# Side-chain changes in a nanobody against a response regulator

The target was a response regulator from Alphaproteobacteria, or a domain of it: MLRVICGHVQEDFRVPDDILISVIDDDESLCLAMVGLIRSFGYRASGHGSAEAFLRSGEMARARCIVTDIHMAGLNGLELKQLLDEQECHVPVIMMTARTEEALLMRARESGALCLLQKPFPADALIGWIDKALAT

Starting nanobody, numbered sequentially along the chain: QVQLVESGGGLVQAGGSLRLSCAASGSNLNIFGMGWYRQAPGKQREVVATSLRKSPPDYADSVKGRFTISRDNDKNTVDLQMNNLKPEDTADYYCRAIVWRGPNDVETYWGQGTQVTVSS

Co-folded model of the target and the binder:
Amino acid sequence: MLRVICGHVQEDFRVPDDILISVIDDDESLCLAMVGLIRSFGYRASGHGSAEAFLRSGEMARARCIVTDIHMAGLNGLELKQLLDEQECHVPVIMMTARTEEALLMRARESGALCLLQKPFPADALIGWIDKALAT
Amino acid sequence: QVQLVESGGGLVQAGGSLRLSCAASGSNLNIFGMGWYRQAPGKQREVVATSLRKSPPDYADSVKGRFTISRDNDKNTVDLQMNNLKPEDTADYYCRAIVWRGPNDVETYWGQGTQVTVSS
Repeated sequence: MLRVICGHVQEDFRVPDDILISVIDDDESLCLAMVGLIRSFGYRASGHGSAEAFLRSGEMARARCIVTDIHMAGLNGLELKQLLDEQECHVPVIMMTARTEEALLMRARESGALCLLQKPFPADALIGWIDKALAT
Repeated sequence: QVQLVESGGGLVQAGGSLRLSCAASGSNLNIFGMGWYRQAPGKQREVVATSLRKSPPDYADSVKGRFTISRDNDKNTVDLQMNNLKPEDTADYYCRAIVWRGPNDVETYWGQGTQVTVSS
């Protein structure tokens, strides 16, 4: 079992209780499902219905990984990533989308996000990328 | 507490040009980004162009090469130069601003819109 602390990876006998994964998706049922899945793997997780709510929560300063939908009312996921960059927040970002437009996929890749997951995706894909985010 | 006022709309012949302008006013404006959206009759509002503070401008595919967004951070304005206008560009055009209201607090504001009609 590996302990992951603030972007550092080292072997440990347990998963630390205070690793926070922030999930942002305006689809409430999907957001709750993802939070539940992430918690079942031993992480802390919180869900937010908007990028604005995530920012107001203060979790930008505490989260070890951010999982965000791209297409949201208000501040979208690509705009959120640019805002995080402006604030010098280097927390890894995993983006999600139901769309397959090539221009969108290219913009997501150029944004500096860790990865882009196309909905629907298997649970193992999300957890695998979260584990990778925490190892960097 | 932030107001956006658009101007510059009107009637123009196909192939013509218009310049839209949007001015943001209010106290303690810390604008992260501004942009233009449009809504044609019976259609959903769609993005036209956006200008975020530290990124190149971004454009909808349908307007690339014809429209140019520009910002004046001293005046808190964003302009949209629209060239080679087509009848399908007919719509209400809306300004949007993304504003820092405080630490960790971002709000989005919309203008009331300005009408652009392109006749064939």

All structures and outcomes here come from computation, and no affinity was measured.

## K54G + W100F

The binder's K54, in CDR2, lay against target E86, while W100, in CDR3, covered target L83 and Q87. The design scored above the start and became the working design.

F100 kept only L83. The backbones of binder G54 and R53 formed hydrogen bonds to target Q82, although R53 lost its salt bridge to target E86. Glycine may have let CDR2 settle against this helix.

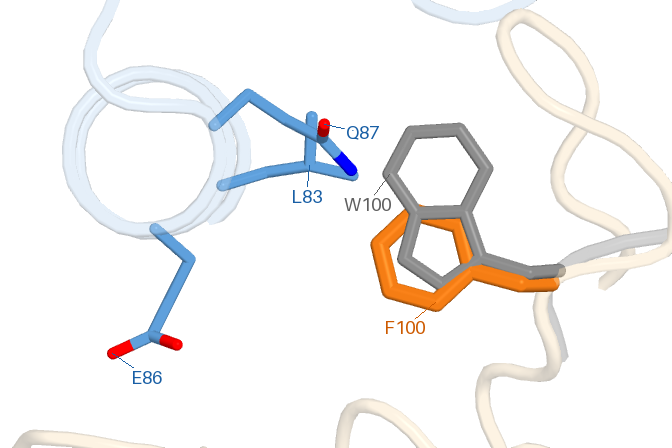
W100F beside target L83, E86 and Q87, with the old side chain gray, the new one orange and target residues blue. The close-ups each come from a single predicted structure, whose polar contacts are dashed; the description keeps to bonds found in a majority of the models.

## I98D + N104M

In CDR3, I98 rested on target L75, and N104 shared a backbone-to-backbone hydrogen bond with target R56. This pair ranked far worse than the working design.

No reliable binding mode emerged. Aspartate would put a charge against a leucine, a plausible cost, though methionine may also have contributed.

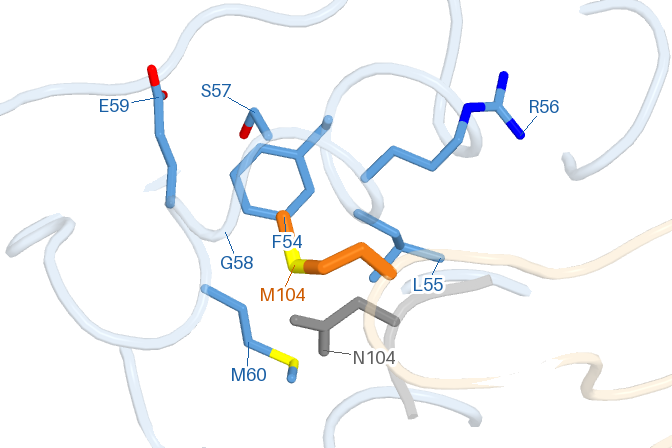
N104M laid onto the earlier pose, near target L55, R56 and M60.

## S55A + V99I

S55 in CDR2 leaned on target Q82; V99 in CDR3 had no consistent partner. Binding was predicted to improve, and both changes joined the working design.

A55 still met Q82, I99 made no lasting contact, and binder I98 now also reached target E79. Serine had already lost its hydrogen bond to Q82, so its hydroxyl was perhaps dispensable.

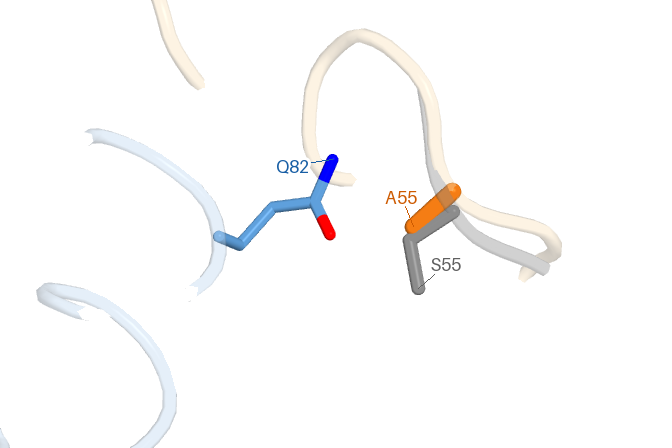
S55A beside target Q82.

## V106K + T108I

V106 in CDR3 sat against target L55 and L83, and nearby T108 grazed target E52, G74 and L75. The design scored far below the working design.

Its placement was uncertain. Charged lysine between two leucines was the likelier problem.

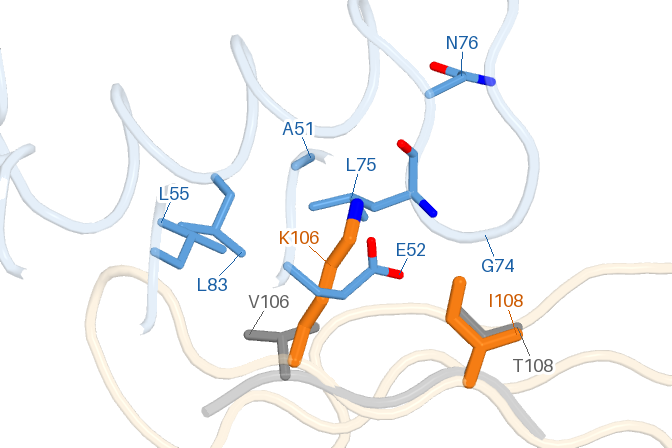
V106K + T108I laid onto the earlier pose, near target E52, L55, G74, L75 and L83.

## R53G + F100S

R53 in CDR2 bonded to target Q82 through its backbone and lay along target E86, while F100 touched target L83. Together the changes were predicted to impair binding greatly.

G53 only brushed E86, S100 had no steady partner, and binder D105 lost its salt bridge to target R56. New hydrogen bonds to target E79, E86 and Q87 apparently could not compensate.

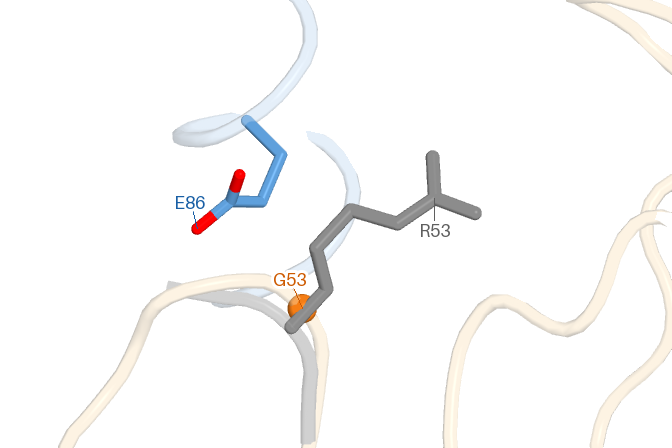
R53G beside target E86.

## N104Y + V106L

These CDR3 changes replaced the residue bonded to target R56's backbone and the valine spanning target L55 and L83. The result ranked worse.

Y104 lay on target M60 without the backbone bond, and L106 retained only L83. Either loss could have mattered, and larger side chains may have fitted this loop less well.

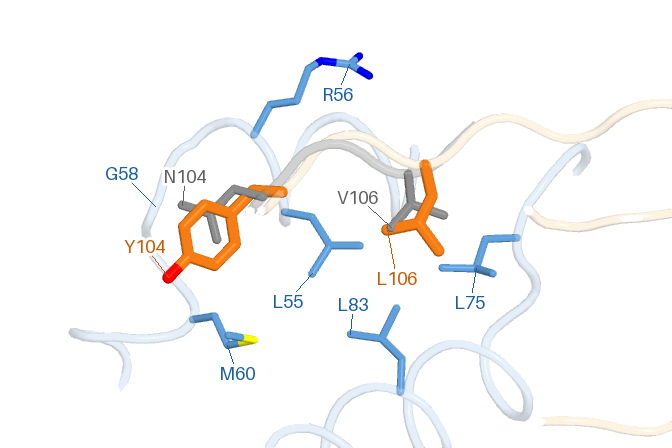
N104Y + V106L near target L55, R56, M60 and L83.

## F32Y + N104E

F32 in CDR1 contacted target Q82, L83 and E86; N104 held the backbone bond to target R56. The design was predicted to bind far worse.

Y32 hydrogen-bonded to Q82, and E104 touched R56 without the backbone bond. Binder A55 left Q82, and binder I98 left target E79, suggesting that new polar contacts came at the expense of close fit.

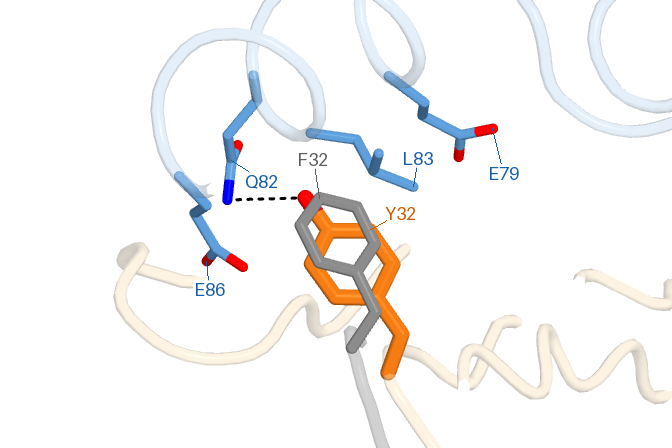
F32Y among target E79, Q82, L83 and E86.

## G54S + D105Q

G54 in CDR2 by now only skimmed target Q82 and E86, whereas D105 in CDR3 formed a salt bridge with target R56. The pair ranked far below the working design.

The complex could not be modelled reliably. Glutamine removed the charge facing R56, and serine may have restricted the CDR2 backbone.

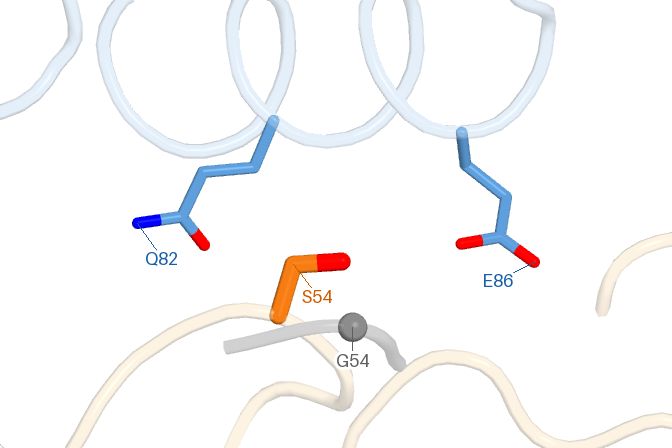
G54S near target Q82 and E86.

## F100P + D105E

F100 supplied a ring against target L83, and D105 a negative charge against target R56. Predicted binding fell sharply.

P100 scarcely reached L83, and E105 found no stable partner despite keeping the charge. Glutamate's extra length, or proline's constraint on CDR3, may have misplaced the carboxylate.

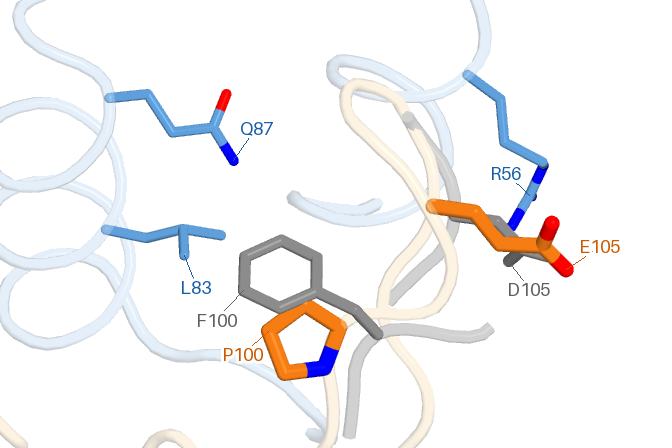
F100P + D105E near target R56, L83 and Q87.

## R96Q + I98L

R96 in CDR3 formed a salt bridge with target E79 and a hydrogen bond to target G74's backbone. I98 touched target L75 and E79. This design scored far lower.

No dependable pose was found. Glutamine lacks arginine's charge and reach, and leucine branches differently from isoleucine, so either could have loosened this patch.

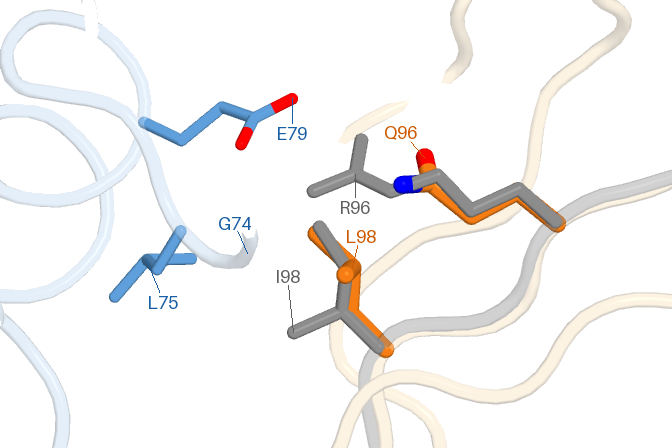
R96Q + I98L laid onto the earlier pose, near target G74, L75 and E79.

## R53D + A55K

In CDR2, R53 lay along target E86 with its backbone bonded to target Q82, which A55 also touched. The combination ranked far worse.

Its position on the target was unresolved. Aspartate may have been repelled by E86, and lysine may have crowded Q82.

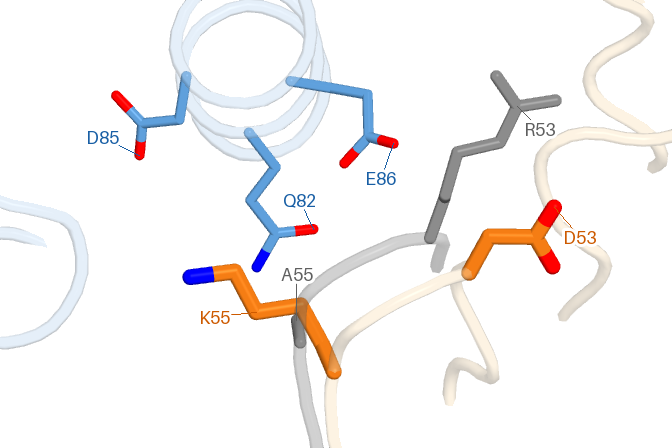
R53D + A55K near target Q82, D85 and E86.

## L52Y + F100Y

L52 in CDR2 nestled against target E79 and Q82, and F100 against target L83. The tyrosines were predicted to impair binding severely.

Y52 added a hydrogen bond to E79 and Y100 one to target Q87, while binder A55 lost Q82. The contacts do not readily explain so large a drop, though bulk at 52 may have displaced CDR2.

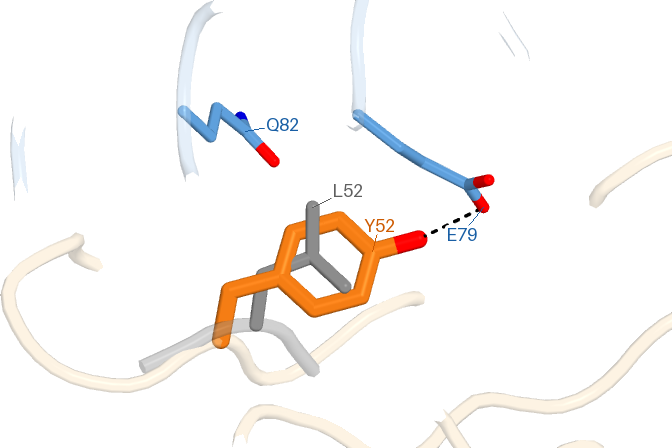
L52Y beside target E79 and Q82.

## F100Q + T108I

F100 rested on target L83, and T108 was at the fringe of target E52, G74 and L75. The design scored about level with the working design, which was retained.

Q100 made only glancing contacts, but I108 settled on G74. Binder R53 regained its salt bridge to target E86, and binder P103's backbone bonded to target Q87. These gains may have offset the missing ring. Tolerance of I108 here also pointed to lysine as the cause of the V106K + T108I drop.

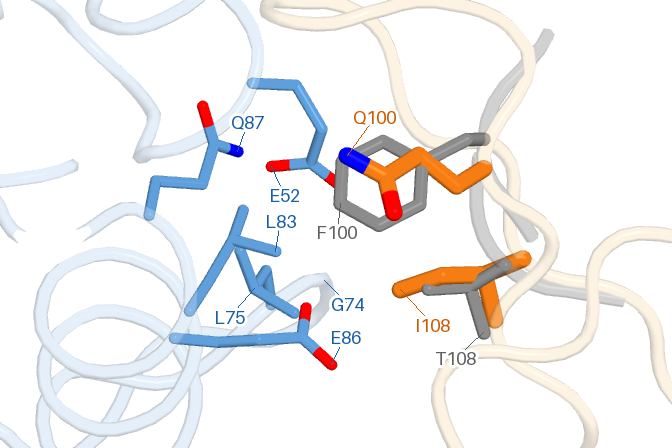
F100Q + T108I near target E52, G74, L75, L83, E86 and Q87.

## R53G + N104E

Both original residues made backbone hydrogen bonds, R53 to target Q82 and N104 to target R56. The design was predicted to bind worse.

G53 and E104 made little contact. Binder P103 took over the backbone bond to R56, but binder D105's salt bridge disappeared, as in the other R53G design. The nanobody may have shifted as a whole.

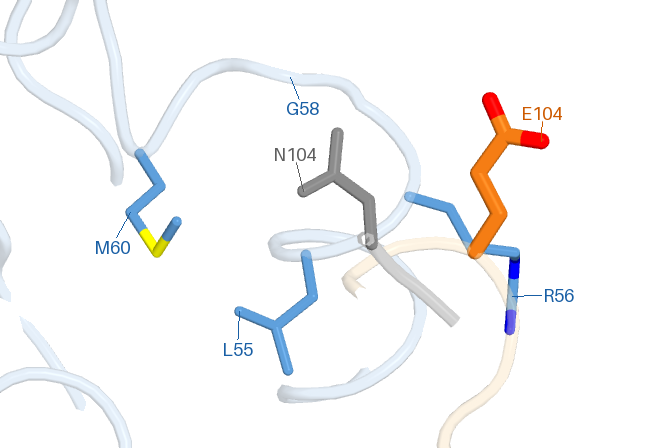
N104E near target L55, R56, G58 and M60.

## R101L + T108V

R101 in CDR3 had no persistent target contact, and T108 lightly touched target E52, G74 and L75. This pair ranked better and was carried into the working design.

L101 likewise had no steady partner, while V108 fitted against G74, as I108 had. Replacing a hydroxyl with a methyl group plausibly suited that spot, although a contribution from L101 could not be excluded.

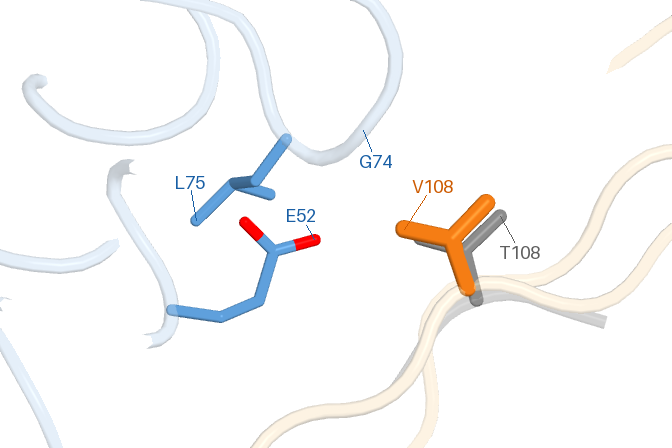
T108V near target E52, G74 and L75.

## F32L + N104S

F32 spanned target Q82, L83 and E86, and N104 was linked to target R56's backbone. The design scored far below the new working design.

No trustworthy arrangement was obtained. Leucine may have covered the helix less fully, while serine may have altered the CDR3 turn.

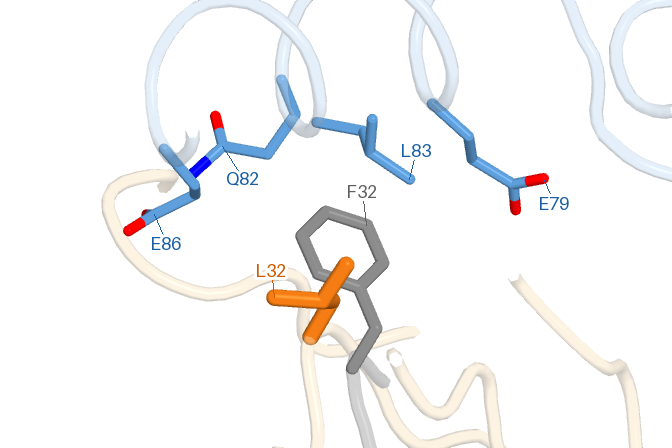
F32L among target E79, Q82, L83 and E86.

## F32L + Y59F

The same change to the ring over target Q82, L83 and E86 was paired with one at Y59 in CDR2, whose backbone bonded to target R107. Binding was predicted to be far worse.

The pose was again uncertain. Phenylalanine could in principle keep that backbone bond, making F32L the likelier cause, though it was never tried alone.

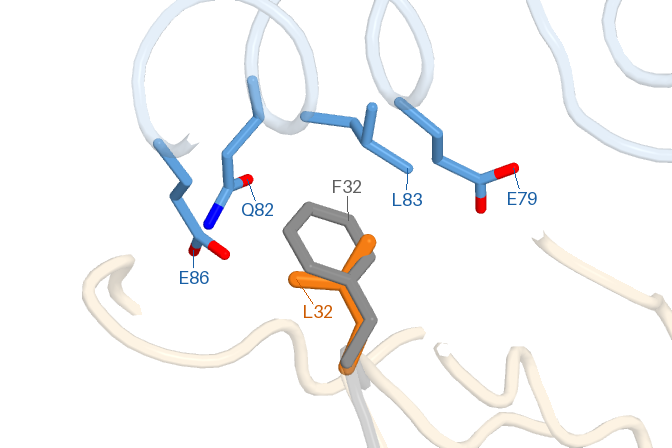
F32L near target E79, Q82, L83 and E86.

## The final design

The best design carried K54G + S55A + V99I + W100F + R101L + T108V. It ranked far better than the start, with a confidently predicted interface.

Final sequence: QVQLVESGGGLVQAGGSLRLSCAASGSNLNIFGMGWYRQAPGKQREVVATSLRGAPPDYADSVKGRFTISRDNDKNTVDLQMNNLKPEDTADYYCRAIIFLGPNDVEVYWGQGTQVTVSS

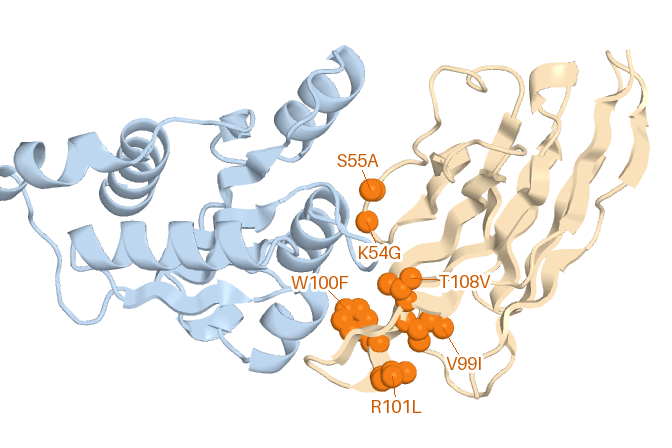
The final complex, with the target pale blue, the binder pale orange and side chains differing from the start shown as orange spheres.

## What the predictions favored

Along the target helix bearing E79, Q82, L83 and E86, the predictions favored phenylalanine at binder position 32, leucine at 52, arginine at 53 and small residues at 54 and 55. Phenylalanine suited 100, though glutamine was tolerated alongside I108. Compact hydrophobic side chains served at I98, V106 and V108, facing target L75, L55 and G74 respectively.

Salt bridges joined binder R96 to target E79, binder D105 to target R56, and binder D58 to target R107, although D58 was never varied. Asparagine was preferred at 104, where every design with a replacement ranked worse.

The predictions argued against charges facing the target's leucines, acid opposite its E86, and bulkier side chains in CDR2. Extra hydrogen bonds from tyrosines did not bring better predicted binding. Because changes always came in pairs, each single-position preference remains an inference.